# Mutating a minibinder against an SprT-like protein

The target was an SprT-like domain-containing protein from Bacteroidota, possibly a single domain of it: MMIEFENIRSVKFQDLICDVMEFGRKKLFPRHKHVYINIIAMRNKGVYGDCMYEDDRDFTIRFDTTLSQKEIVTTLLHELVHVKQYLYKEEMDYDLPYEKRPHEIEALVKEKQLTEAYYGQT

The starting design was a 91-residue minibinder: SKSELLRELLEEVAEKVAKEKGLKTVEELVRYIARNQSVQEIIEALRAQLEKNGGTDEDLPLDFSPEMNAELSRIFAKDFGVGIDFHPKNN

Backbone model:
């Protein structure tokens, strides 16, 4: 997995993000090693973050700068679930109400599981 | 419908940005907006355009709800071919 950063200057923080993203990759899409992700910190009222499909195996993940470190980790793992959904060409059923969309339910369930697993490491 | 109004507002906002950036198609404009603006900036621009058109919250409640974010994702993907998924905060 190749990661570029925008608006994130701390090397220590970049190292944390890389560790979280590789943890998430190994759990969600272990066979996809050649994925390019641009990670952007930006102020974003009302959302934790978002995931944008760029092309092929190229994605942009953004997160809100006001989040705590734990919230950023949780958000990155949430957005990686969307990366998995795009890589596997999973269908998005936009005709369902938001709370019943399978891809959003999966992301919300797995973010919790992956965050607990990440912080439960010794 | 509220979805049609939201889509039309997004096109109007996109066209305004187009004049500033020299972009040629609506799909290129919407992709540029998605890549270069936060959902906060997008919703604020939509609110401004709705108000300019004489509309109110009663016509289209532009908020940061999970429902609004989900509808924006649907419109981006289905109407403009732009895959973006917003993760809304709880209100």
């Amino acid at each position: 997995m190749m990661i570029e950063f925008e608006n994130i200057r701390s090397v220590k923080f970049q190292d944390l993000i890389c560790d979280v993203m590789e943890f998430g990759r190994k759990k969600l899409f272990p066979r996809h090693k050649h994925v390019y992700i641009n990670i952007i910190a930006m102020r974003n009222k009302g959302v934790y973050g978002d995931c944008m499909y760029e092309d092929d195996r190229d994605f942009t993940i953004r997160f809100d700068t006001t989040l705590s470190q734990k919230e950023i980790v949780t958000t990155l793992l949430h957005e990686l679930v969307h990366v998995k959904q795009y890589l596997y060409k999973e269908e998005m059923d936009y005709d369902l109400p938001y709370e019943k969309r399978p891809h959003e339910i999966e992301a919300l369930v797995k973010e919790k599981q992956l965050t607990e697993a990440y912080y439960g490491q010794t | 419908s509220k979805s049609e109004l939201l889509r039309e507002l997004l096109e109007e906002v996109a066209e305004k940005v187009a004049k500033e950036k020299g972009l040629k198609t609506v799909e290129e404009l919407v992709r540029y907006i998605a890549r270069n603006q936060s959902v906060q900036e997008i919703i604020e621009a939509l609110r401004a355009q709705l108000e300019k058109n004489g509309g109110t919250d009663e016509d289209l409640p532009l908020d940061f709800s999970p429902e609004m974010n989900a509808e924006l994702s649907r419109i981006f993907a289905k109407d403009f071919g732009v895959g973006i998924d917003f993760h809304p905060k709880n209100n």

The binder's strand, Ile84 to Pro88, and its flanking residues paired backbone to backbone with the target between Gly46 and Tyr53. Binder helix 2 met target Met52, Glu54 and Arg62, helix 3 met the loop from Asn44 to Val47, and helix 4 lay against Tyr94 and Tyr98.

Nothing was assayed: all structures and effects on binding were model predictions. Each design was made from the best design so far, and its mutations were discarded unless described as kept.

## A34L + V82T + F86P

A34L + V82T + F86P was predicted to bind far more weakly, with no reliable placement on the target. Binder Ala34 had rested on target Met52, which Val82 grazed, and Phe86 on target Asp50. Proline restricts the backbone and may have distorted the pairing strand, though it was not tested alone.

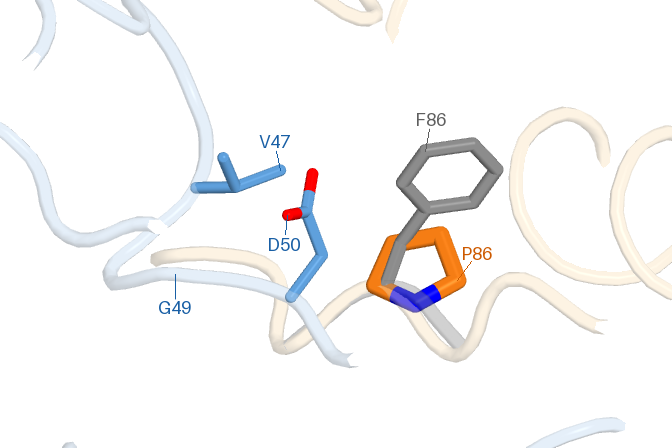
F86P beside target Val47, Gly49 and Asp50, with the old side chain gray, the new one orange and target residues blue. Each close-up shows one of several predicted models, with close polar atoms joined by dashes; a bond that most other predictions lack is treated as absent in the text.

## A70N

A70N was expected to hurt. Binder Ala70 had touched target Tyr98 and hydrogen-bonded through its backbone to Arg101. Asparagine pressed against both but lost that bond, suggesting little room for a larger side chain.

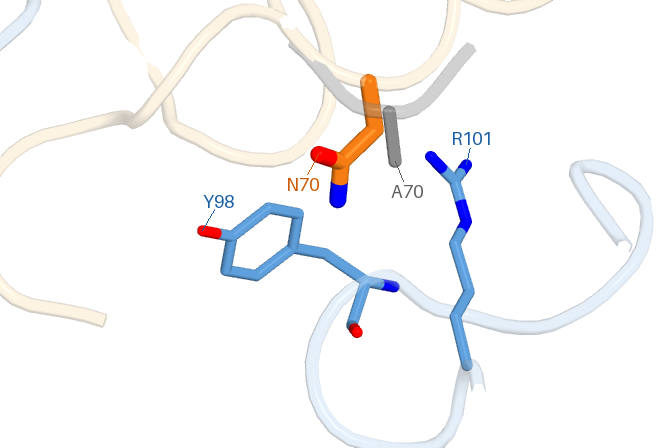
A70N with target Tyr98 and Arg101.

## S38E + R74K + V82L

Much weaker binding was predicted for S38E + R74K + V82L. Binder Ser38 had contacted target Met42 and Asn44, Arg74 had lain on target Tyr94, and Val82 had been peripheral. No dependable complex emerged to show which change mattered.

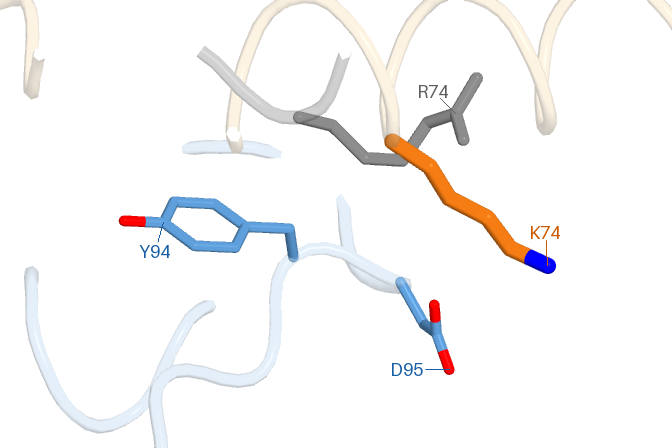
R74K near target Tyr94 and Asp95.

## V39R + A70E

V39R + A70E was predicted to bind more weakly. Binder Arg39 retained valine's contact with target Val47 and added a backbone hydrogen bond to Asn44. Binder Glu70 formed a salt bridge with target Arg101 but approached Glu104, so repulsion or crowding may have outweighed the gains.

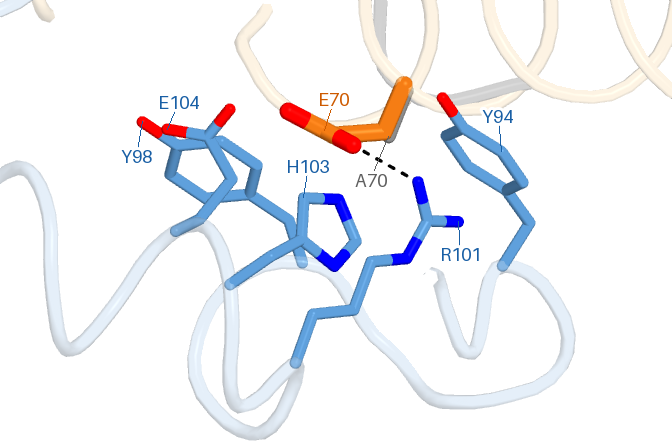
A70E among target Tyr98, Arg101 and Glu104.

## Q40R + I84N + K89N

Q40R + I84N + K89N was expected to hurt greatly, and its binding position was uncertain. Binder Gln40 had hydrogen-bonded to the target loop, Ile84 had covered target Asp50 and Met52, and Lys89 had paired with target Asp64. Giving up a hydrophobic side chain and a charge together may have been too costly.

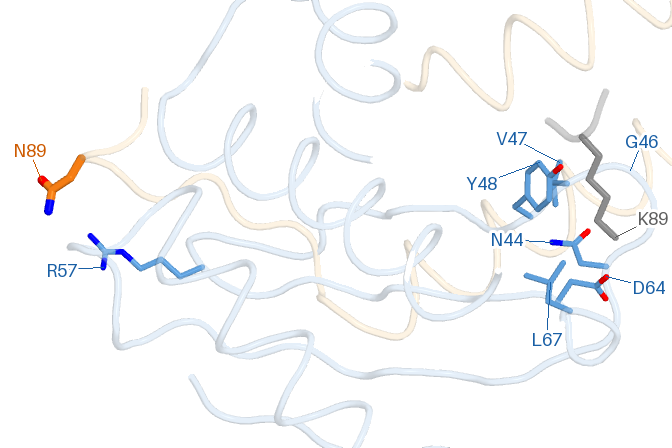
K89N, overlaid on the earlier design's pose, near target Gly46, Tyr48 and Asp64.

## N69F

N69F was predicted to bind more tightly and was kept. In binder helix 4, Asn69 had only brushed target Val47, whereas phenylalanine settled against both Gly46 and Val47. Glycine leaves its backbone accessible and valine is hydrophobic, which probably suited a flat, nonpolar ring.

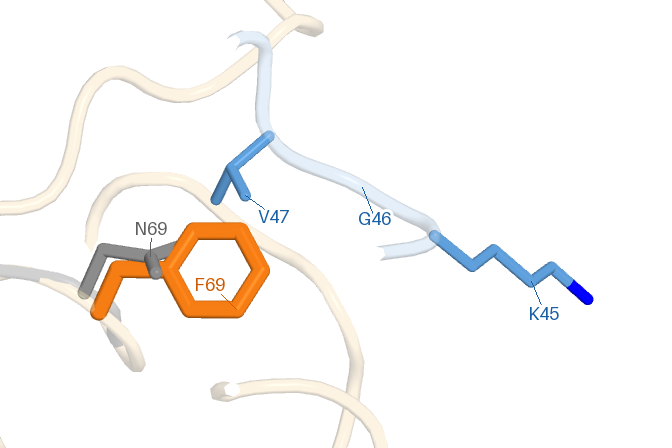
N69F beside target Lys45, Gly46 and Val47.

## Q37D + P66L + A77G

For Q37D + P66L + A77G, the prediction was much weaker binding. Binder Asp37 preserved the backbone bond to target Arg62 and Leu66 made fuller contact with target Tyr98, but Gly77 lost alanine's contact with target Tyr94. Binder Gln40 also lost hydrogen bonds. Glycine may have loosened helix 4.

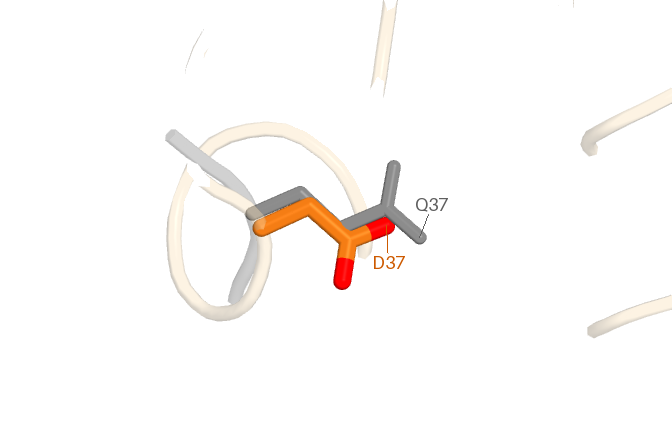
Q37D in a binder loop.

## R31K + F69H + K89N

R31K + F69H + K89N was expected to hurt. Binder Lys31 engaged target Met52 and the Glu54 backbone, and His69 stayed on target Gly46 and Val47. Binder Asn89 retained the backbone pairing but lost the salt bridge to target Asp64. That loss, or the more polar ring at 69, could explain the result.

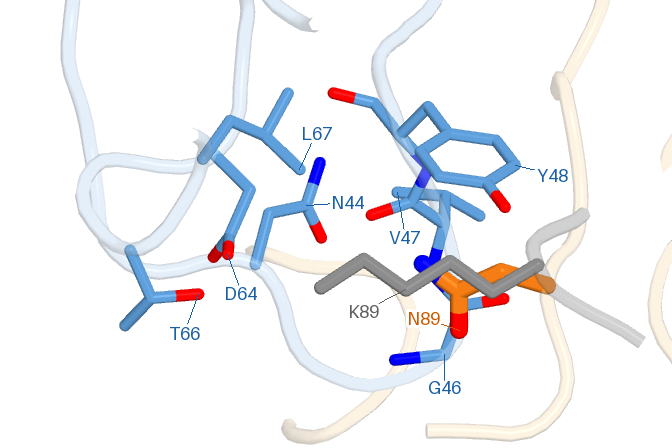
K89N with target Gly46, Val47, Tyr48 and Asp64.

## A34Q

A34Q left predicted binding about the same. The longer side chain still touched target Met52 and reached Thr60, but neighboring binder Arg35 lost contacts with target Met52 and Arg62. Gains and losses apparently balanced.

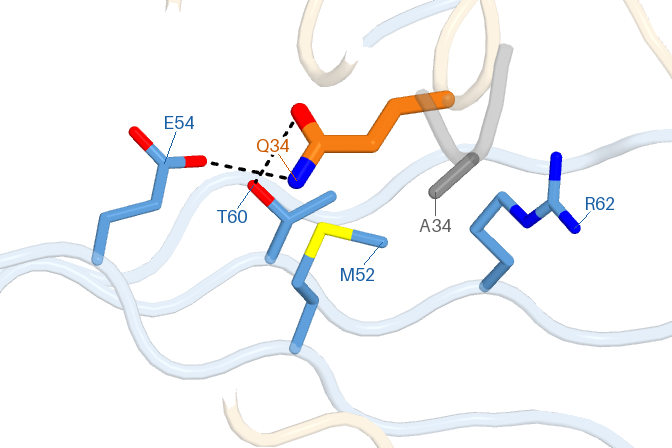
A34Q near target Met52, Thr60 and Arg62, with the old binder overlaid on the new pose.

## R74N + K78T + I84L

Weaker binding was predicted for R74N + K78T + I84L. Binder Asn74 still met target Tyr94, and Leu84 still covered target Asp50 and Met52. The short, neutral Thr78 lost lysine's salt bridge to target Asp95, making it the most evident suspect.

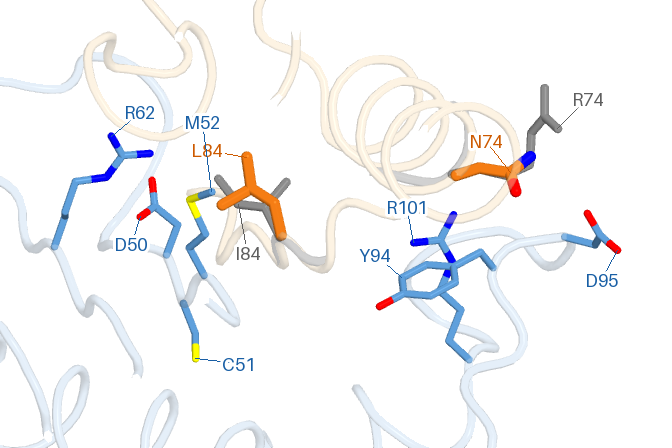
I84L and R74N with target Asp50, Met52 and Tyr94.

## Q37N + S73Q + G83N

Q37N + S73Q + G83N was expected to make little difference. Binder Asn37 held the backbone bond to target Arg62, Gln73 engaged target Tyr94 and Arg101, and Asn83 added packing against target Tyr53 and Tyr86. Binder Asp85 lost a hydrogen bond to target Tyr94, perhaps offsetting these additions.

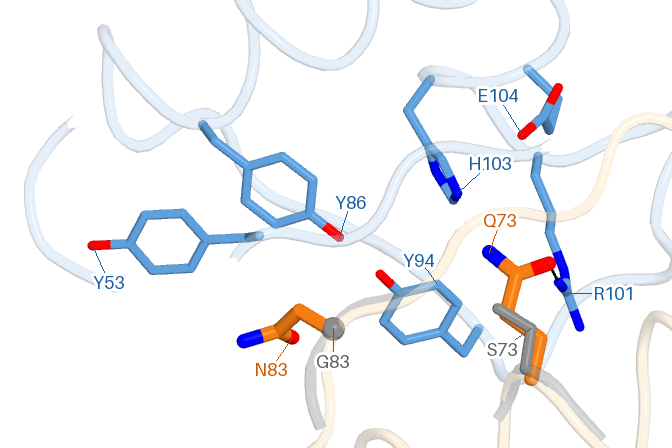
G83N and S73Q among target Tyr53, Tyr86, Tyr94 and Arg101.

## A34D + G83A + P88M

A34D + G83A + P88M was predicted to bind more weakly. Binder Ala83 reached target Tyr53 and Tyr86, and Met88 added a backbone bond to target Tyr98. Binder Asp34 formed a salt bridge with target Arg62 but sat near Glu54, while binder Arg35 lost contacts. Repulsion between the acids may have contributed.

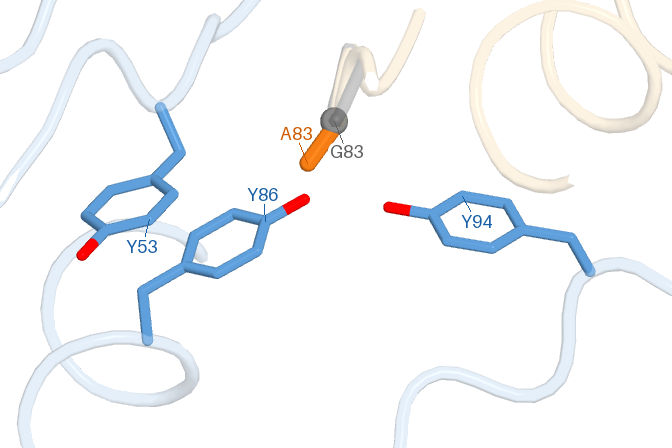
G83A beside target Tyr53, Tyr86 and Tyr94.

## R35I + F64H + E71D

R35I + F64H + E71D was expected to hurt. Binder Ile35 stayed on target Met52 but lost the salt bridge to Glu54 and the backbone bond to Arg62, a plausible cause. Binder His64 and Asp71 also drew away from target Lys45 and Arg101, respectively.

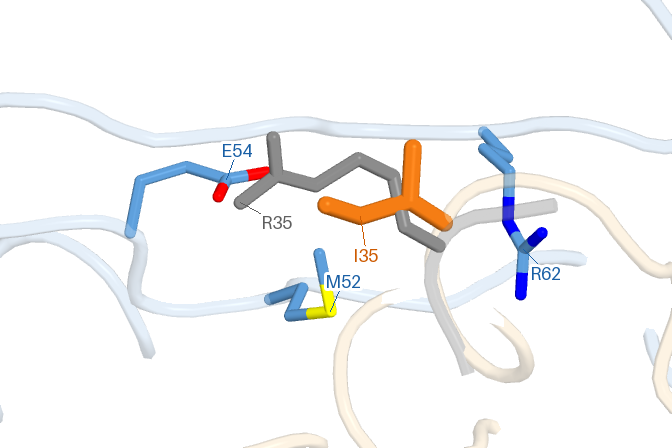
R35I with target Met52, Glu54 and Arg62.

## K89R

With K89R, predicted binding was essentially unchanged. Arginine preserved the salt bridge to target Asp64 and added a hydrogen bond to Thr66. Alongside the asparagine designs, this suggested that the positive charge mattered more than which residue supplied it.

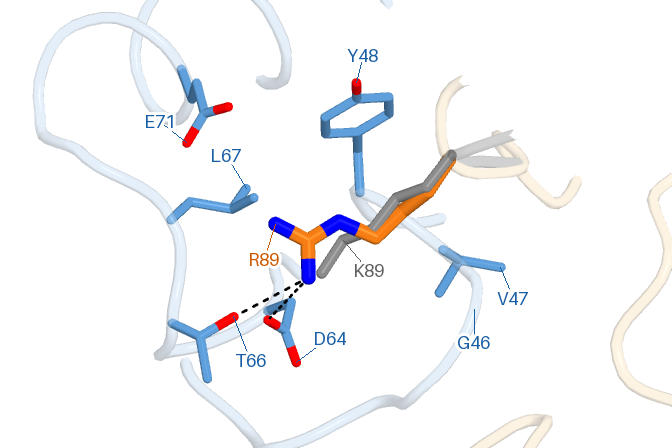
K89R near target Tyr48, Asp64 and Thr66.

## A34G + F64L + G83M

A34G + F64L + G83M was expected to help and was kept alongside N69F. Binder Gly34 gave up contact with target Met52, and Leu64 stayed on target Lys45. Binder Met83 maintained glycine's backbone pairing while spreading across target Tyr53, Tyr86 and Met92. Neither asparagine nor alanine had reached Met92, so a long nonpolar side chain may have fitted better, although its effect was not isolated.

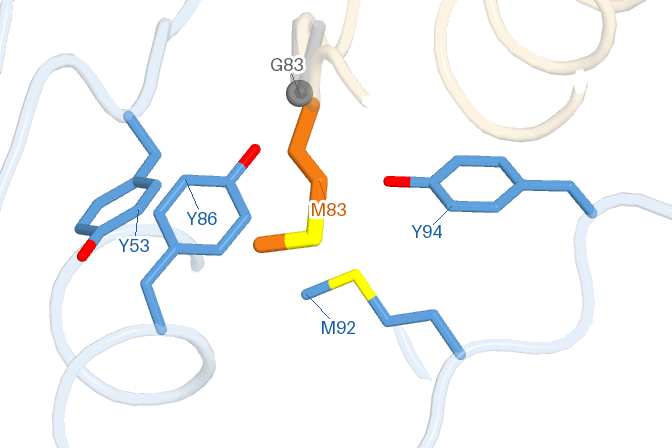
G83M among target Tyr53, Tyr86 and Met92.

## S38L + A77T

S38L + A77T was predicted to bind more weakly than the best design so far. Binder Thr77 remained on target Tyr94, but Leu38 lost serine's contact with target Asn44. Binder Arg31 and Arg35 also lost salt bridges to target Glu54, suggesting that the bulkier loop residue had shifted helix 2.

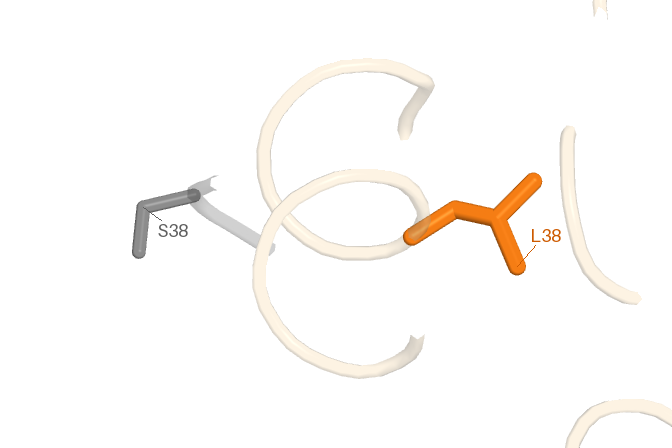
S38L, with the old binder overlaid on the new pose.

## V39T + I84M

Tighter binding was predicted for V39T + I84M, and both were kept. Threonine resembles valine in shape but carries a hydroxyl: binder Thr39 stayed on target Val47, packed against Asn44 and hydrogen-bonded to the Lys45 backbone. Binder Met84 covered target Asp50 and Met52, where isoleucine had by then touched only Met52. Either mutation could have supplied the gain.

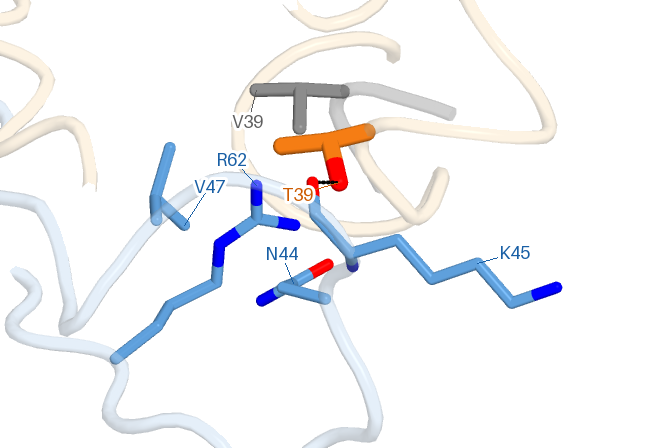
V39T beside target Asn44, Lys45 and Val47.

## N69F + A34G + F64L + G83M + V39T + I84M

The best design overall combined these mutations: SKSELLRELLEEVAEKVAKEKGLKTVEELVRYIGRNQSTQEIIEALRAQLEKNGGTDEDLPLDLSPEMFAELSRIFAKDFGVMMDFHPKNN

It was predicted to bind far more tightly than the starting design, and its interface was modelled with confidence.

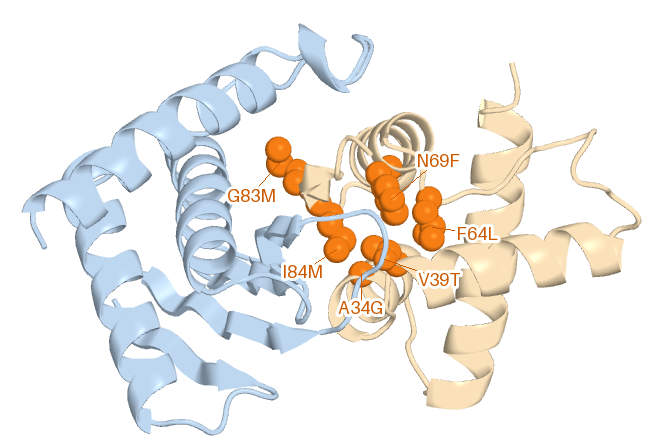
The final complex, with the target pale blue, the binder pale orange and side chains that differ from the start as orange spheres.

## What the target wants from a binder

The predictions favored an intact strand pairing, through binder positions 83, 85, 87 and 89, surrounded by nonpolar packing. The clearest evidence was for phenylalanine at binder 69, over target Gly46 and Val47. Methionine at binder 83 (on target Tyr53, Tyr86 and Met92), methionine at 84 (on target Asp50 and Met52) and threonine at 39 (on the target loop) were favored only in combinations.

The preferred designs also retained positive side chains at binder 35, 78 and 89, facing target Glu54, Asp95 and Asp64, and small ones at binder 38, 70 and 77. The predictions argued against enlarging binder Ala70 and, less certainly because the mutations came in groups, against removing those charges, putting proline at 86 or glycine at 77, or placing acids beside target Glu54 and Glu104.